# Fitting a minibinder to the surface of ArsD

How do you cover an oily patch ringed with charges? This site on ArsD, the arsenical resistance operon repressor from Sporomusa, mixes hydrophobic and acidic side chains along a helix, with polar loops nearby.

Target sequence: MKNKDCVLIEVYGGTNPNSELDQSGKQAAWEIASYEDLVKELKKSFGNSVAIRYIDTDVKGIQNDKCRQLVEAGKPFPFTVINGEPCIVGGINSKLVRRFLDERAFQMLEKLNAQNK

The 71-residue starting minibinder: MSYILKLIDEGLKKGDVEDVIKKIRKNGFPGLVDRIIKKMPGASEKTILKSIYKAIKALFNFPDASFTALN

Modelled complex:
Amino acid sequence: MKNKDCVLIEVYGGTNPNSELDQSGKQAAWEIASYEDLVKELKKSFGNSVAIRYIDTDVKGIQNDKCRQLVEAGKPFPFTVINGEPCIVGGINSKLVRRFLDERAFQMLEKLNAQNK
Amino acid sequence: MSYILKLIDEGLKKGDVEDVIKKIRKNGFPGLVDRIIKKMPGASEKTILKSIYKAIKALFNFPDASFTALN
Repeated sequence: MKNKDCVLIEVYGGTNPNSELDQSGKQAAWEIASYEDLVKELKKSFGNSVAIRYIDTDVKGIQNDKCRQLVEAGKPFPFTVINGEPCIVGGINSKLVRRFLDERAFQMLEKLNAQNK
Repeated sequence: MSYILKLIDEGLKKGDVEDVIKKIRKNGFPGLVDRIIKKMPGASEKTILKSIYKAIKALFNFPDASFTALN
């Protein structure tokens, strides 16, 4: 990512073979609606401080090794990936993303302060 | 520069520090703000906002080194 002052959030979507919604073909609609809500809520809070994109793994495959390991471990799509790190599996949850960023910011401040004194 | 960091920088320059702290708390970082205030009793609002800036800038630049996936 060229812009360092931005958190990259990626939602990896894919087909879950044991889900009734996946089998009926309605999972894509649910994921699209949930993804659009995530975008709306995060842009409201953070504006251009977040960059958000959707990755259709049924079309593009999985280029993130950690996400591939989650699939091999049987974890369900969708995955929410923050700066390359998978943080949420099996759903899209704007409240959890906000809480993660809030807590992570404080953790980073503590790290910087410990390094300096 | 991202929207949030610009907001903080302009607040520090203009002296609108209290309003900017309130906006940051409301718009995504309530825990960060509350914890900084608690850890820095007696600190000026300017010092508090500078710490908020430091934290948020570090968030935007953190390396991808940790795995924290949750259900």

All structures and binding changes here are computational predictions, not observations. Each mutant is compared with the template, the best design so far. Mutated residues always belong to the binder, and the partners they contact belong to the target.

## The binder's ends and central contacts

What happens with serine in place of Met1, asparagine in place of Ser2 and glutamate in place of Ala65? Ser2 hydrogen-bonds to target Asp5 and Ser49; the other two only graze ArsD.

Result: Predicted affinity increases, and this becomes the template. The binder shifts, Asn2 rests against target Phe46 while bonding to Ser49, and binder Arg35 gains a salt bridge to Glu103. The new seating may explain the gain.

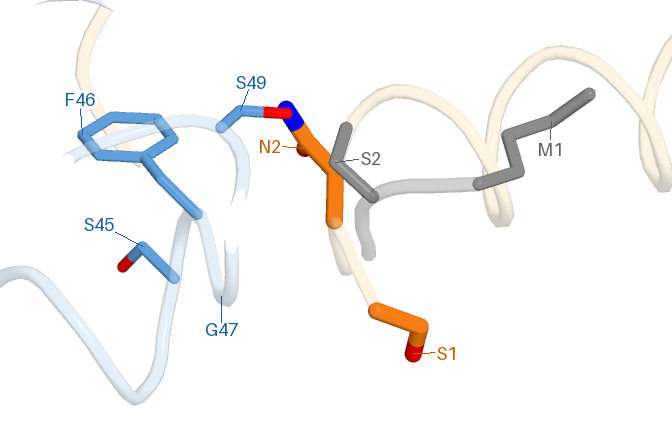
Asparagine in place of Ser2 and serine in place of Met1 near target Phe46 and Ser49, with old side chains overlaid in gray, new ones orange and target residues blue. Here and below, any dashes link polar atoms that lie close in one sampled model; the description keeps to bonds found in a majority of the models.

What about aspartate in place of Phe29, isoleucine in place of Phe60 and tryptophan in place of Pro63? Phe29 contacts target Phe46, Asp102 and Ala105; Phe60 covers Val7, Phe46 and Ser49; Pro63 meets Cys6 and Asn83.

Result: Computed binding goes down sharply, and no reliable complex emerges. Putting a negative charge beside target Asp102 may contribute.

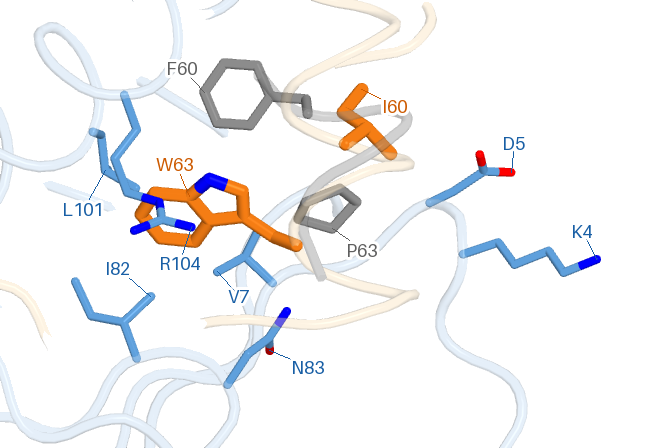
Tryptophan in place of Pro63 and isoleucine in place of Phe60, near target Val7 and Asn83.

How do phenylalanine in place of Ser1, valine in place of Ile36 and leucine in place of Phe67 fare? Ser1 skims the surface, Ile36 touches target Leu109, and Phe67 lies against Ile82, Asn83 and Arg104.

Result: The mutant is inferior by the score. Val36 barely reaches ArsD and Leu67 has no lasting contact, suggesting that the smaller side chains give up useful packing.

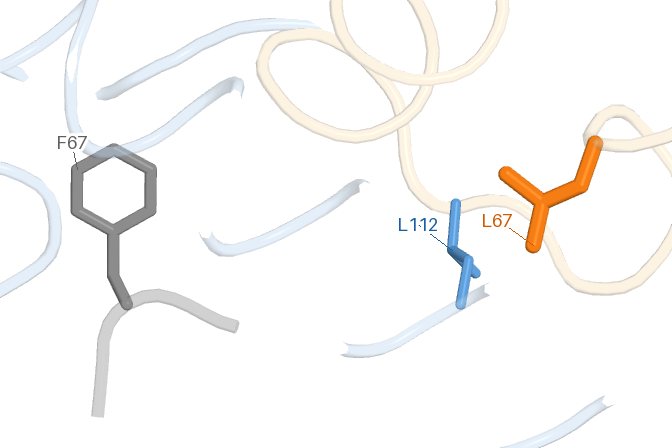
Leucine in place of Phe67, overlaid, with target Leu112.

What follows from proline in place of Val17, isoleucine in place of Gly28 and leucine in place of Ile56? Only Gly28 reaches the target, brushing Arg98 and Asp102.

Result: Computed binding goes up, making this the new template. Ile28 settles against target Phe46, and the binder's first three residues gain hydrogen bonds to Asp5 and Asn48. Covering an aromatic ring with a hydrophobic side chain plausibly helps, though the mutations cannot be credited separately.

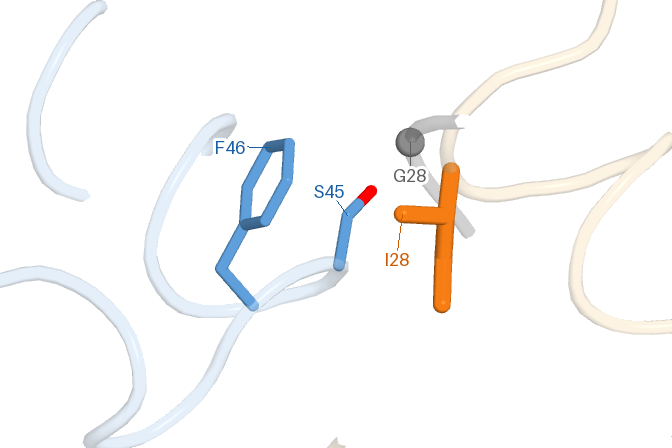
Isoleucine in place of Gly28, overlaid, beside target Ser45 and Phe46.

## Along the target's last helix

How does the template take serine in place of Ala55, proline in place of Ala58 and leucine in place of Asn71? The alanines touch target Leu109 and Met108, respectively; Asn71 has no stable partner.

Result: Predicted affinity decreases greatly, with no convincing placement of the binder. Proline lacks a backbone hydrogen-bond donor and may disrupt the binder's fourth helix.

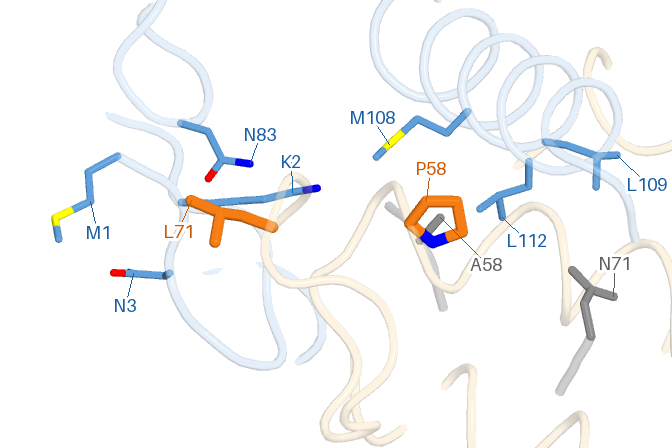
Leucine in place of Asn71 and proline in place of Ala58 on the template's pose, with target Asn83 and Met108.

What about glutamate in place of Pro30, leucine in place of Lys39 and threonine in place of Asn71? Pro30 grazes target Asp102, while Lys39 lies on Phe106 and pairs with Glu110.

Result: The set is expected to hurt. Leu39 still contacts Phe106 but cannot form the salt bridge, a likely cost.

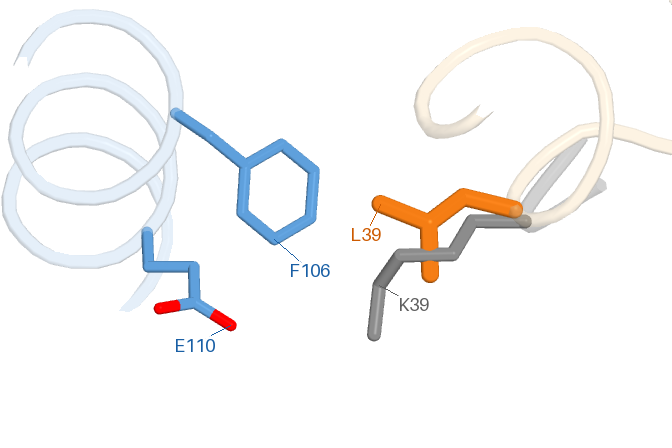
Leucine in place of Lys39, beside target Phe106 and Glu110.

## Around the target's polar loops

What comes of methionine in place of Ile4, histidine in place of Gly31 and lysine in place of Phe62? Ile4 contacts target Phe46 and Ser49, Gly31's backbone bonds to Asp102, and Phe62 has no regular partner.

Result: Computed binding goes down. The mutated positions keep their contacts, but binder Tyr3 and Asn27 lose backbone hydrogen bonds, so the cost may be indirect.

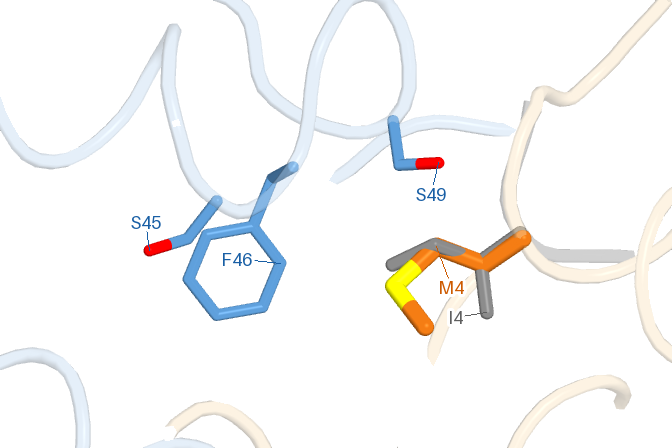
Methionine in place of Ile4, near target Phe46 and Ser49.

How about alanine in place of Lys54, asparagine in place of Phe60 and tyrosine in place of Phe62? Lys54 spans target Leu109 and Leu112 and bonds to Asn113; Phe60 now covers Cys6, Val7 and Ser49.

Result: This mutant is far inferior by the score. Ala54 hardly reaches the leucines and Asn60 retains only Cys6. Tyr62 picks up Met108, apparently too little to offset the lost hydrophobic contact.

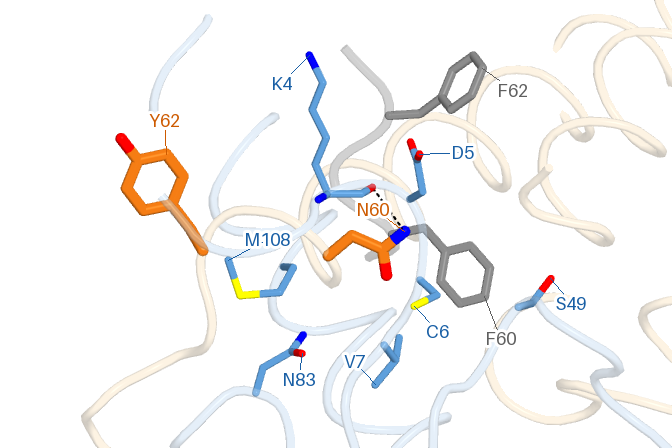
Asparagine in place of Phe60 and tyrosine in place of Phe62, near target Cys6, Val7 and Met108.

What do aspartate in place of Asn2, glutamate in place of Tyr3 and leucine in place of Phe62 do? Asn2 hydrogen-bonds to target Asp5 and Ser49, and Tyr3's backbone to Asn48 and Ser49.

Result: Predicted affinity decreases. The binder shifts and both new acids lose contact, perhaps repelled by target Asp5.

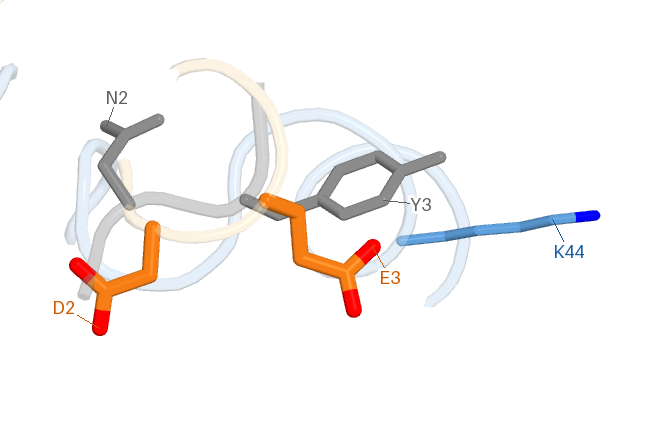
Aspartate in place of Asn2 and glutamate in place of Tyr3, overlaid, with target Lys44.

What changes with lysine in place of Ser1, phenylalanine in place of Leu59 and methionine in place of Phe60? Ser1's backbone bonds to target Asn48, and Leu59, next to Phe60's patch, meets Arg104 and Ala105.

Result: Computed binding goes down steeply. Phe59 reaches more of ArsD, including Val7, Leu101 and Met108, while Met60 loses Val7 and Ser49. The added contact seemingly cannot substitute for a ring at position 60.

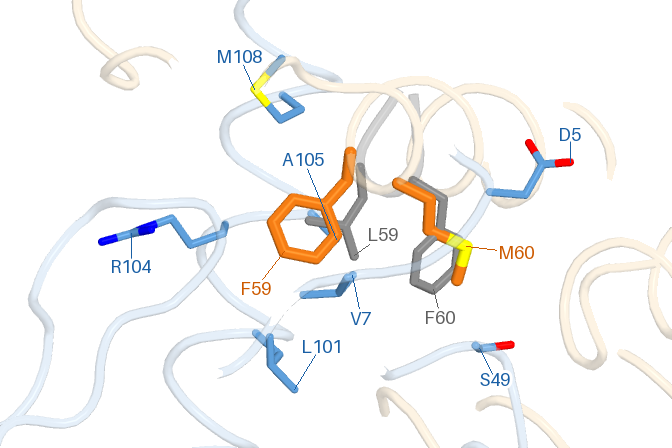
Phenylalanine in place of Leu59 and methionine in place of Phe60, near target Val7 and Ala105.

And histidine in place of Asn2, leucine in place of Arg35 and arginine in place of Lys39? Asn2 holds the polar loops, Arg35 pairs with target Asp102 and Glu103, and Lys39 with Glu110.

Result: These mutations are expected to hurt badly. Arg39 preserves its salt bridge, but Leu35 keeps only its packing against Phe106, and the binder's N-terminus sheds hydrogen bonds. Either polar loss could matter.

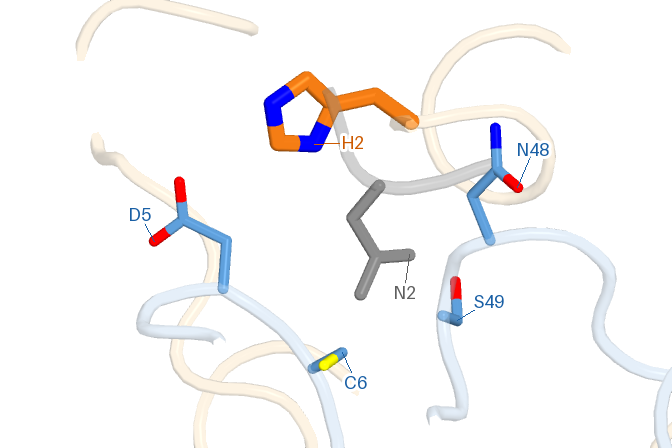
Histidine in place of Asn2, near target Asp5 and Ser49.

## The hydrophobic middle

What is the effect of alanine in place of Pro30, isoleucine in place of Leu32 and arginine in place of Lys54? Leu32 covers target Ala105 and Phe106 and bonds through its backbone to Asp102, which Pro30 brushes; Lys54 reaches Asn113.

Result: Predicted affinity decreases markedly. All three positions keep their partners, so local contacts do not explain it, although binder Tyr3, Ile4 and Asn27 lose backbone hydrogen bonds.

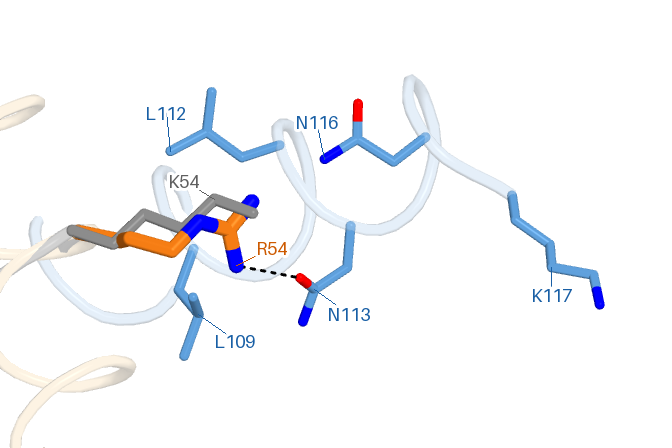
Arginine in place of Lys54, beside target Leu109, Leu112 and Asn113.

How do phenylalanine in place of Ile4, asparagine in place of Leu32 and isoleucine in place of Leu59 compare? Ile4 sits against target Phe46, and both leucines touch Ala105.

Result: The mutant is much inferior by the score and has no dependable binding geometry. Polar asparagine probably suits this oily surface poorly.

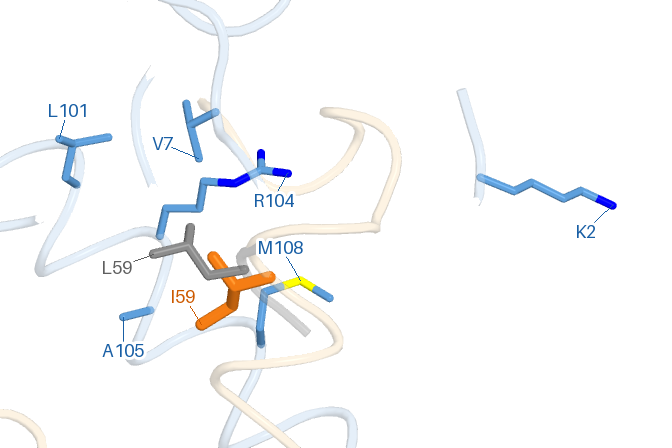
Isoleucine in place of Leu59, near target Arg104 and Ala105.

What about valine in place of Ile28, phenylalanine in place of Leu32 and isoleucine in place of Ala58? Their target partners include Phe46, Phe106 and Met108, respectively.

Result: Computed binding goes far down, leaving the binder's position uncertain. Extra bulk at 32 and 58 may crowd the interface.

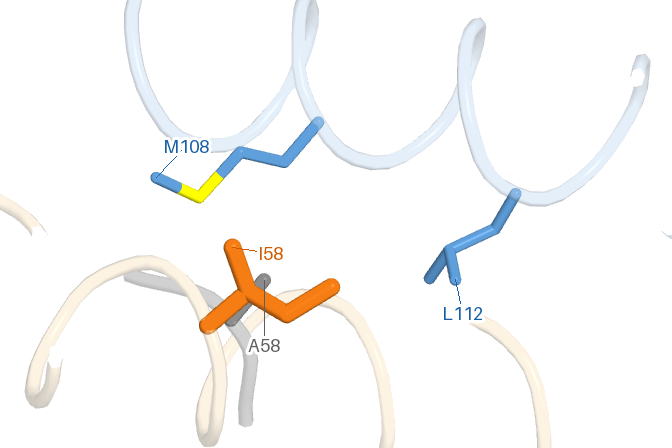
Isoleucine in place of Ala58, beside target Met108 and Leu112.

What happens with alanine in place of Leu59, leucine in place of Phe60 and aspartate in place of Asn61? Leu59 contacts target Arg104 and Ala105, Phe60 covers the Val7 patch, and Asn61 skims Asp5.

Result: Predicted affinity decreases substantially. The binder shifts, Ala59 retains only Ala105, and Leu60 makes merely glancing contacts. The smaller pair likely underfills the site.

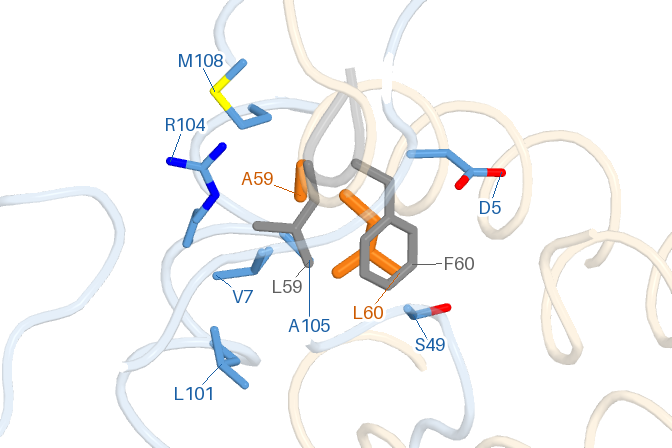
Leucine in place of Phe60 and alanine in place of Leu59, near target Val7 and Ala105.

Where do arginine in place of Phe29, tryptophan in place of Ile36 and valine in place of Ala58 lead? Phe29 touches target Phe46, Leu101 and Asp102; Ile36 meets Leu109, and Ala58 meets Met108.

Result: The combination is expected to hurt severely, and no trustworthy complex is predicted. Buried charge or crowding could be responsible.

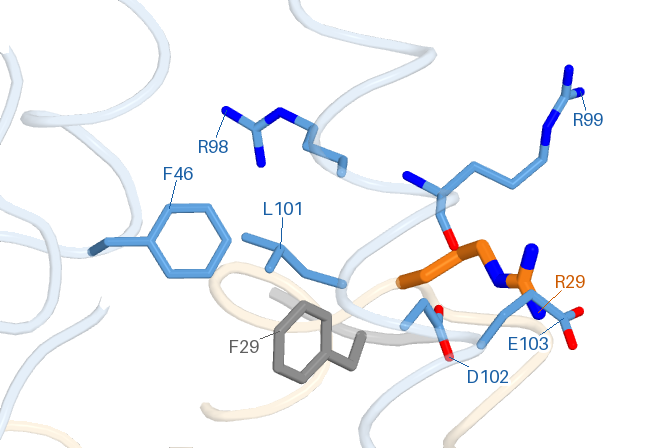
Arginine in place of Phe29 on the template's pose, near target Phe46, Leu101 and Asp102.

## What the ArsD surface asks of a binder

The best design is far superior to the start by the score. It carries serine in place of Met1, asparagine in place of Ser2, proline in place of Val17, isoleucine in place of Gly28, leucine in place of Ile56 and glutamate in place of Ala65.

Its sequence: SNYILKLIDEGLKKGDPEDVIKKIRKNIFPGLVDRIIKKMPGASEKTILKSIYKALKALFNFPDESFTALN

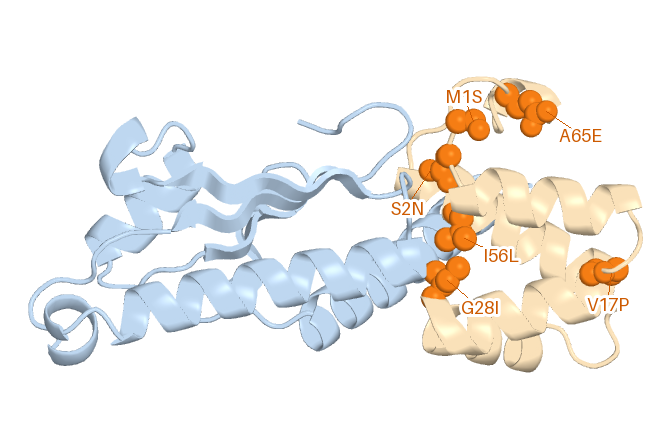
The final complex, with ArsD pale blue, the binder pale orange and mutated side chains as orange spheres.

Because mutations come in groups, preferences at single positions are inferences. The predictions favor a closely fitted hydrophobic center: binder Ile28 and Phe29 against target Phe46, Leu32 and Leu59 around Ala105, Phe60 over Val7, and a small Ala58 against Met108. Around it, they favor positive side chains at binder positions 35 and 39 facing target Asp102, Glu103 and Glu110, a long Lys54 across Leu109 and Leu112, and an N-terminus that hydrogen-bonds to Asp5, Asn48 and Ser49.

They disfavor acids at binder positions 2 and 3, charge at 29, and bulk or proline at 58. Even conservative swaps at 32, 59 and 60 deserve caution, since every mutant altering those positions shows a large drop in predicted binding.